Student: The target is alkyl hydroperoxide reductase E.

Target sequence: MTTSIPPVGSEAPDFVLRDQHGEEIRLASYRDRSNVVLVFYPYAFSGPCTGELAAIRDRPELFAQADAVVLGVSCDAMYSLRVFDDTERLGFSLLSDWWPHGAAASLYGVFDADRGCAVRGTFVIDKAGVVRWSVVNPIPQPRDLDDYAQGLAALGRELG

Starting nanobody, numbered sequentially along the chain: QVQLVESGGGLVQAGGSLRLSCAASGRTFSTYSMAWFRRAPGKEREFVAAIFSPGDRPYYTDSVKGRFTISRDHAKNTVSLQMNSLRPEDTAVYYCAAARNSNSLSGPLASWGQGTRVTVSA

The predicted pose of the binder on its target:
């Protein structure tokens, strides 16, 4: 059973999920194209998750400067994520890990089987598909966007 | 998807100026975020400047602050990059990118132009 968090320096586990618009998103398709910030979160519409994702929405320059895209992942159904994106104007892909339930979260060791949702895990993945930084917080502890800047800086050091 | 065509590249001496333009085709340009990226020979693509939607909020990488100005003309569906005080280090192919989602500007869901070459001679 793959329940451990991928360590820094390891290959990011690949997956295919549909975004809030029904488009198929394969993580490996970003290789040699862009860095990826993969953001697992427990529930669409909850106050803490909305706050974390809005913070990301409000700082798009942080990710553009790092040649990175943001992919959000939760176990919510696709159409719920569409309404969530429409309501909050998040400005990035929201991937549905609804079925098989929590499969992508499980690959990343961030699935909470008792609650049926992801915990708060963020993975910064470089253009070679390698995890360069991560943070995993329990559900009650929102992540700090300033830590994301630190994780993205790890990409810049390798670029020079 | 939006089609993007860059223009305005060329050869210029250090200290000189160029103005790049990016023309977008499509109905709803005003809600897109737009950016300029560049790729120098032998180097990876790097971010240069963006205008983020909503609010047309400009942002610049540190190495070009004060020298480059990004602007948008909604009536003409264009984004421009005025490049002043050019240095040989600014030599690159400059690419325009557009995305409805501001956090997707560097990814495969963004629309990209074919690029325009800027060469800055010493």
């Amino acid at each position: 059973m793959t329940t451990s968090i991928p360590p820094v320096g390891s290959e990011a586990p690949d997956f295919v999920l549909r975004d809030q618009h029904g488009e198929e998103i394969r993580l490996a398709s970003y290789r040699d194209r862009s860095n990826v910030v993969l953001v697992f979160y427990p529930y669409a519409f909850s106050g803490p998750c909305t706050g974390e994702l809005a913070a990301i929405r409000d700082r798009p320059e942080l990710f553009a400067q790092a040649d990175a895209v943001v992919l959000g992942v939760s176990c919510d159904a696709m159409y719920s994520l569409r309404v969530f994106d429409d309501t909050e104007r998040l400005g990035f892909s929201l991937l549905s890990d609804w079925w098989p339930h929590g499969a992508a979260a499980s690959l990343y060791g961030v699935f909470d089987a008792d609650r049926g949702c992801a915990v708060r895990g963020t993975f910064v993945i470089d253009k070679a598909g390698v995890v360069r930084w991560s943070v995993v917080n329990p559900i009650p502890q929102p992540r700090d966007l300033d830590d994301y800047a630190q994780g993205l800086a790890a990409l810049g050091r390798e670029l020079g | 998807q939006v089609q993007l065509v860059e223009s305005g590249g060329g050869l210029v001496q250090a200290g000189g100026s160029l103005r790049l333009s990016c023309a977008a085709s499509g109905r709803t340009f005003s809600t897109y975020s737009m950016a300029w990226f560049r790729r120098a020979p032998g180097k990876e693509r790097e971010f240069v400047a963006a205008i983020f939607s909503p609010g047309d909020r400009p942002y610049y990488t540190d190495s070009v602050k004060g020298r480059f100005t990004i602007s948008r003309d909604h009536a003409k569906n264009t984004v421009s990059l005025q490049m002043n005080s050019l240095r040989p280090e600014d030599t690159a192919v400059y690419y325009c990118a557009a995305a409805r989602n501001s956090n997707s500007l560097s990814g495969p869901l963004a629309s990209w132009g074919q690029g325009t070459r800027v060469t800055v001679s010493a």

Tutor: All structures and effects here are model predictions, untested by experiment.

Student: What does Asn101Arg do in the binder's CDR3?

Tutor: Predicted binding is essentially unchanged, so the starting design remains the incumbent. Asn101 rests against the target's Gly91 and Phe92. Arginine keeps those contacts, adding a salt bridge to target Asp19 and a hydrogen bond to Ser93. The cost of desolvating and ordering a long, charged side chain may cancel the gain.

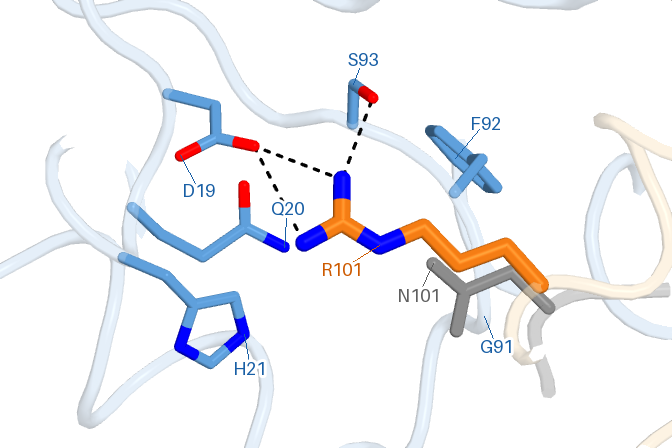
Asn101Arg, with the old side chain in gray, the new one in orange and target residues, including Asp19, Phe92 and Ser93, in blue. Only one of the repeated predictions is pictured each time, with dashes for its possible hydrogen bonds; some don't hold up in repeat predictions, and the text doesn't count them.

Student: And Asn103Leu, in the same loop?

Tutor: Predicted binding is stronger, and this variant becomes the incumbent. Asn103 lies against the target's Pro60, Val70 and Phe92, a greasy setting for an amide. Leucine keeps these neighbors and reaches Ile56 and Phe63, although the backbone hydrogen bond to Val70 drops out. Binder Pro108 also gains contact with target Arg33. Better nonpolar burial probably explains the improvement.

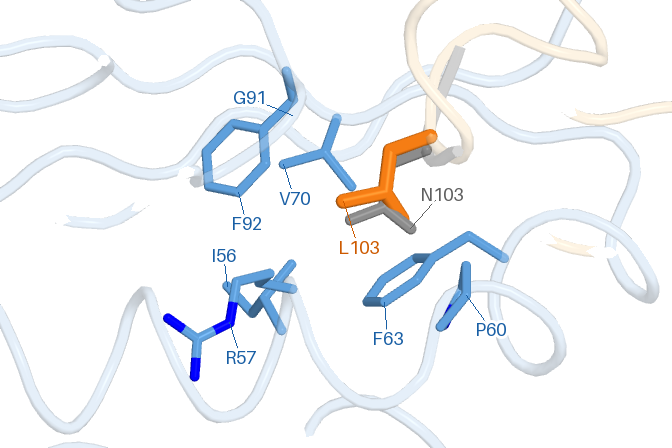
Asn103Leu among target Ile56, Pro60, Phe63, Val70 and Phe92.

Student: How does Ser106Arg fare, further along CDR3?

Tutor: It is computed to be highly unfavorable. Ser106 hydrogen-bonds to target Asp67 and sits against both it and Ala68. Arginine might seem a natural partner for aspartate, but the binder can no longer be placed reliably, suggesting too little room.

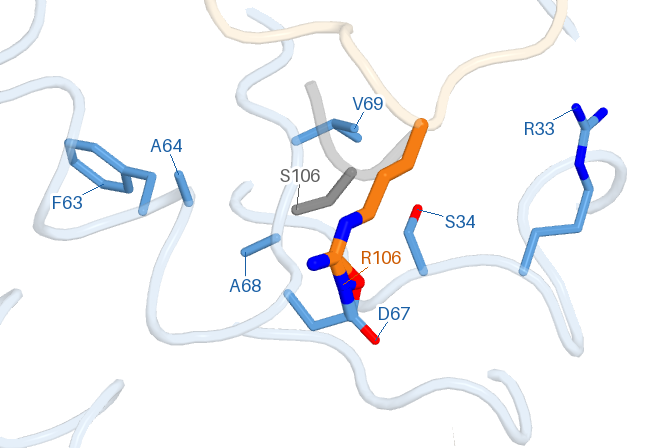
Ser106Arg beside target Asp67, Ala68 and Val69.

Student: What about Phe52Leu in CDR2?

Tutor: Predicted binding is much weaker. The binder's Phe52 leans on Pro60 and Glu61 in a target helix. Leucine yields no dependable model of the complex, so hydrophobicity alone seems insufficient here.

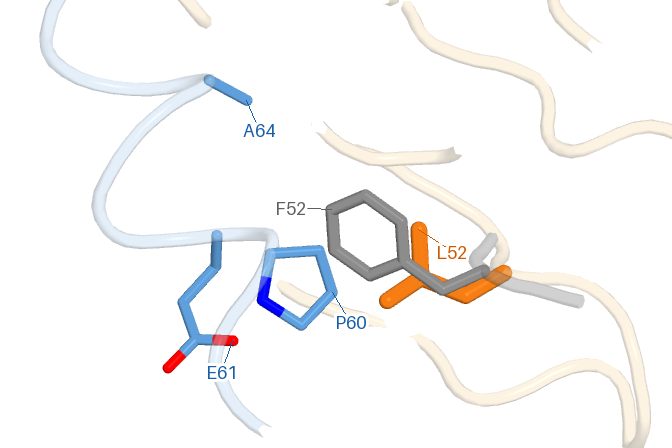
Phe52Leu, laid onto the incumbent's pose, with target Pro60, Glu61 and Ala64.

Student: What happens with Ser106Asn?

Tutor: That variant is far inferior by the score. Asparagine could in principle hydrogen-bond to target Asp67 as serine does, but no trustworthy arrangement emerges. Even this modest increase in size may be too much.

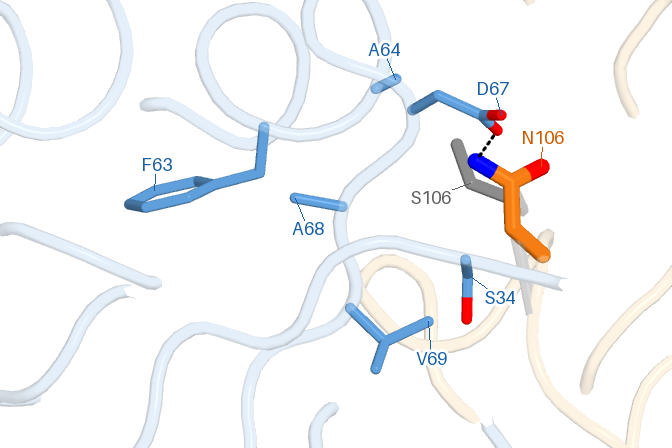
Ser106Asn near target Ser34, Asp67 and Ala68.

Student: And Arg57Trp in CDR2?

Tutor: It is expected to reduce affinity sharply. The binder's Arg57 has no persistent contact with the target, and with tryptophan the docking becomes uncertain. The contacts do not explain this result.

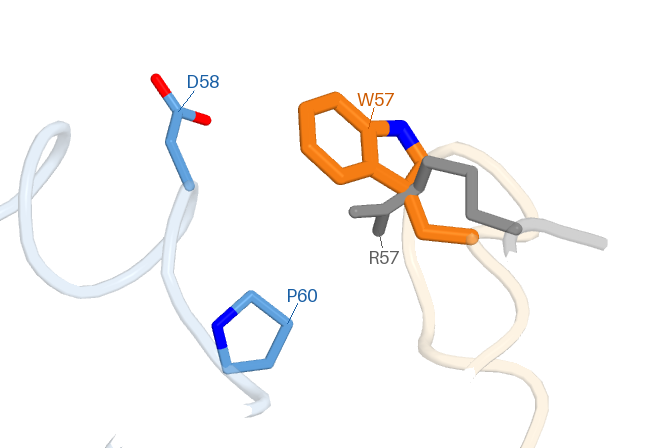
Arg57Trp with target Asp58 and Pro60.

Student: How does Phe52Tyr compare with the incumbent?

Tutor: Its predicted binding is far weaker. Tyrosine retains the ring that meets target Pro60 and Glu61, yet the binder's placement becomes unreliable. The added hydroxyl may be hard to accommodate.

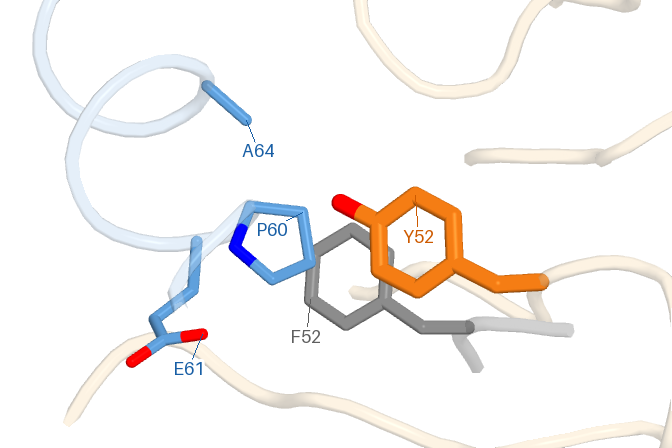
Phe52Tyr beside target Pro60, Glu61 and Ala64.

Student: What does Ser106Lys give?

Tutor: A large drop in expected affinity. Serine's fit against target Asp67 and Ala68 gives way to an ill-defined complex. As with arginine, a complementary charge apparently cannot make up for bulk.

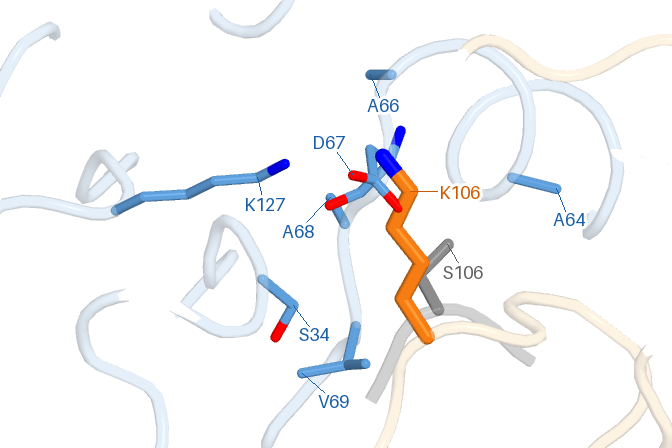
Ser106Lys, laid onto the incumbent's pose, near target Asp67, Ala68 and Lys127.

Student: And Phe52Ala?

Tutor: By the score, it is greatly inferior. Alanine removes the ring that covers target Pro60 and Glu61, presumably with nothing to compensate, and no convincing binding geometry remains.

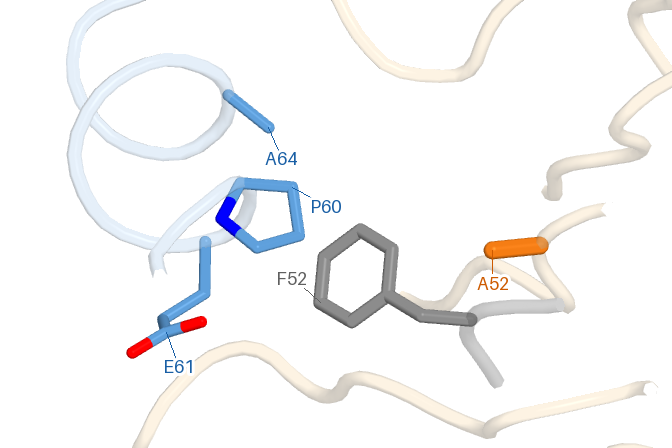
Phe52Ala with target Pro60, Glu61 and Ala64.

Student: What about Ser106Ala?

Tutor: This change is expected to enhance affinity, and it joins Leu103 in the incumbent. Alanine gives up the hydrogen bond to target Asp67 but still nestles against Asp67 and Ala68. Taken with arginine, asparagine and lysine, this suggests that small size matters most. Serine's hydrogen bond may not repay the cost of stripping water from its hydroxyl.

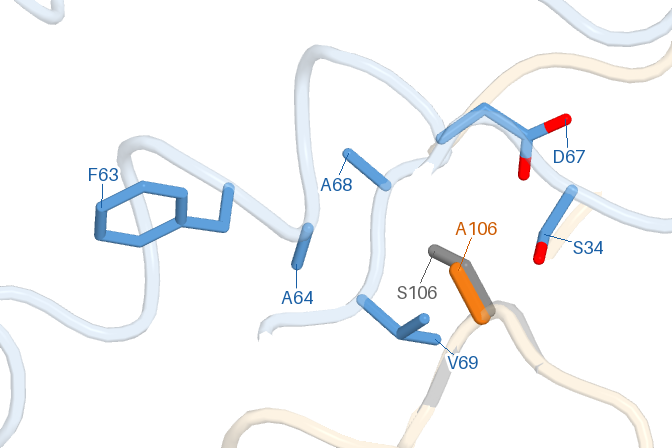
Ser106Ala beside target Ala64, Asp67 and Ala68.

Student: How does Ser104Leu fare in CDR3?

Tutor: It is computed to be strongly unfavorable. Ser104 only grazes target Val69. Leucine brushes Gly91 and Ser93 as well but settles against none of them, while binder Pro108 loses its contact with target Arg33. The larger side chain may shift the loop without burying much surface.

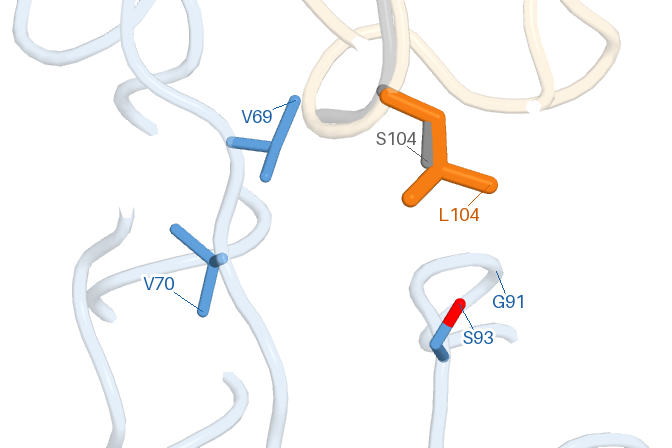
Ser104Leu near target Val69, Gly91 and Ser93.

Student: What happens with Asn101Tyr?

Tutor: The variant is superior by the score and takes over as incumbent. Tyrosine preserves the packing against target Gly91 and Phe92 and adds hydrogen bonds to Gln20 and His21 in another target loop. Arginine also adds polar contacts here without benefit, so the advantage may come from a rigid, uncharged ring presenting its hydroxyl at a suitable distance.

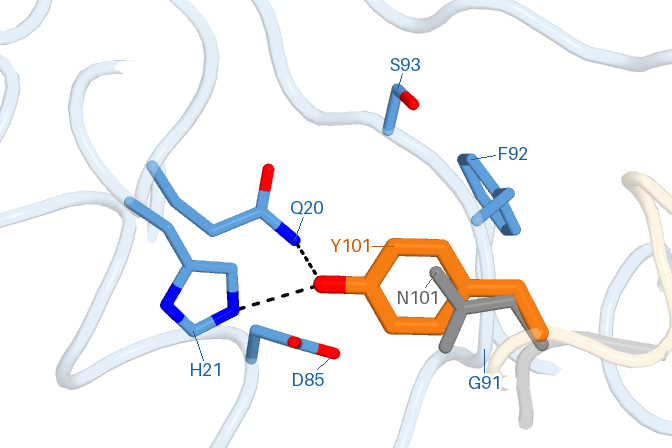
Asn101Tyr with target Gln20, His21, Gly91 and Phe92.

Student: And Phe52Pro?

Tutor: Predicted binding is stronger, so the change is carried forward. Unlike the phenylalanine against target Pro60 and Glu61, proline makes no lasting contact itself. Instead, binder Tyr59 picks up Pro60, and binder Thr61 packs against and hydrogen-bonds to target Gln65. Meanwhile, the binder's Ser102, Leu103 and Ala106 lose touch with target Pro60, Ile56 and Ala68, respectively. Proline's constrained backbone may reshape CDR2 and reseat the binder in a way that leucine, tyrosine and alanine cannot.

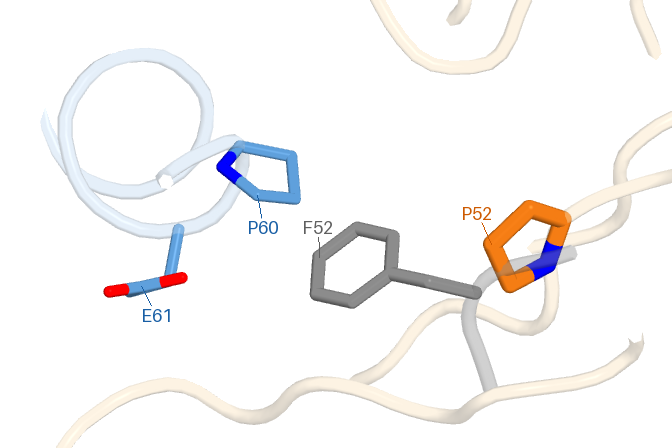
Phe52Pro with target Pro60 and Glu61.

Student: What does Leu103Ile do?

Tutor: It is expected to reduce affinity greatly. In the incumbent, Leu103 sits among target Pro60, Phe63, Val70 and Phe92, and its backbone now hydrogen-bonds to those of Val70 and Gly91. Isoleucine leaves the binding mode unresolved. It is just as greasy, but branching next to the backbone may spoil both the fit and that pairing.

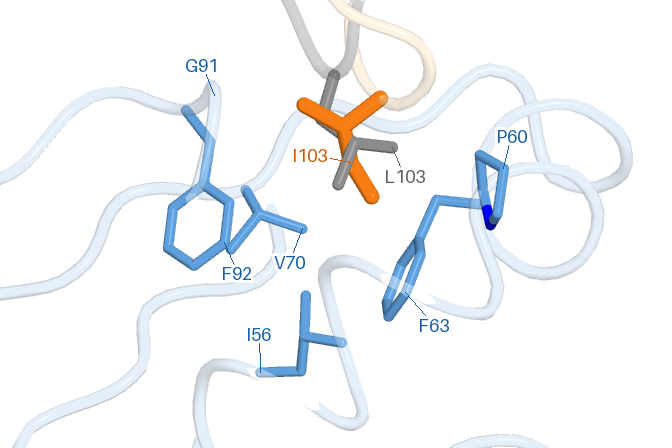
Leu103Ile among target Pro60, Phe63, Val70, Gly91 and Phe92.

Student: How about Ser104Ile?

Tutor: Predicted binding is much weaker, and the incumbent stands. Serine only skims target Val69 and Ser93, and the isoleucine variant has no reliable placement. Those faint contacts explain little, though leucine and isoleucine together suggest that this loop position tolerates hydrophobic bulk poorly.

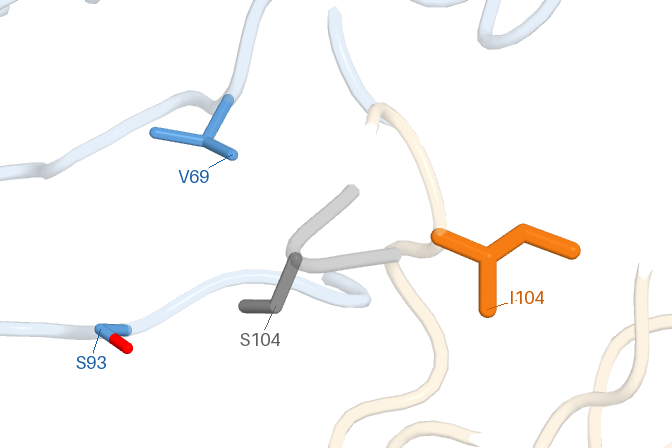
Ser104Ile, laid onto the incumbent's pose, near target Val69 and Ser93.

Student: Which variant is best overall?

Tutor: Phe52Pro/Asn101Tyr/Asn103Leu/Ser106Ala, which has a confidently modelled interface and far stronger predicted binding than the start.

Its sequence: QVQLVESGGGLVQAGGSLRLSCAASGRTFSTYSMAWFRRAPGKEREFVAAIPSPGDRPYYTDSVKGRFTISRDHAKNTVSLQMNSLRPEDTAVYYCAAARYSLSLAGPLASWGQGTRVTVSA

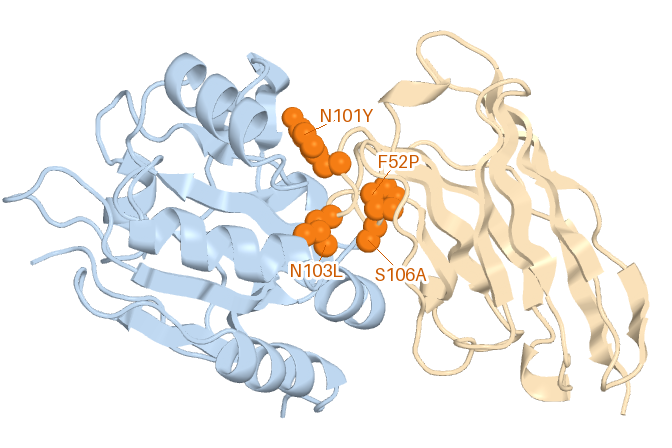
The whole final complex, with the target in pale blue, the binder in pale orange and the side chains that differ from the start as orange spheres.

Student: So what does this target want from a binder?

Tutor: The predictions favor a CDR3 with leucine at 103, filling the target's nonpolar patch of Pro60, Phe63, Val70 and Phe92 while pairing backbone to backbone. They favor tyrosine at 101, spanning from target Gly91 and Phe92 to Gln20, and a tiny side chain at 106 against target Asp67. At binder position 52, proline does best and phenylalanine next.

Other contacts support the modelled interface, though no variant probes them directly. In CDR3, Arg100 meets target His21, and Pro108 meets target Ser29, Tyr30 and Arg33. Binder Arg45 forms a salt bridge with target Asp67, while the binder's Phe47, Tyr59, Thr61 and Asp62 line the target's helical stretch from Pro60 to Gln65.

In the binder, the predictions argue against larger residues at 106, even positively charged ones, bulky aliphatic residues at 104, isoleucine at 103, tryptophan at 57, and leucine, tyrosine or alanine at 52.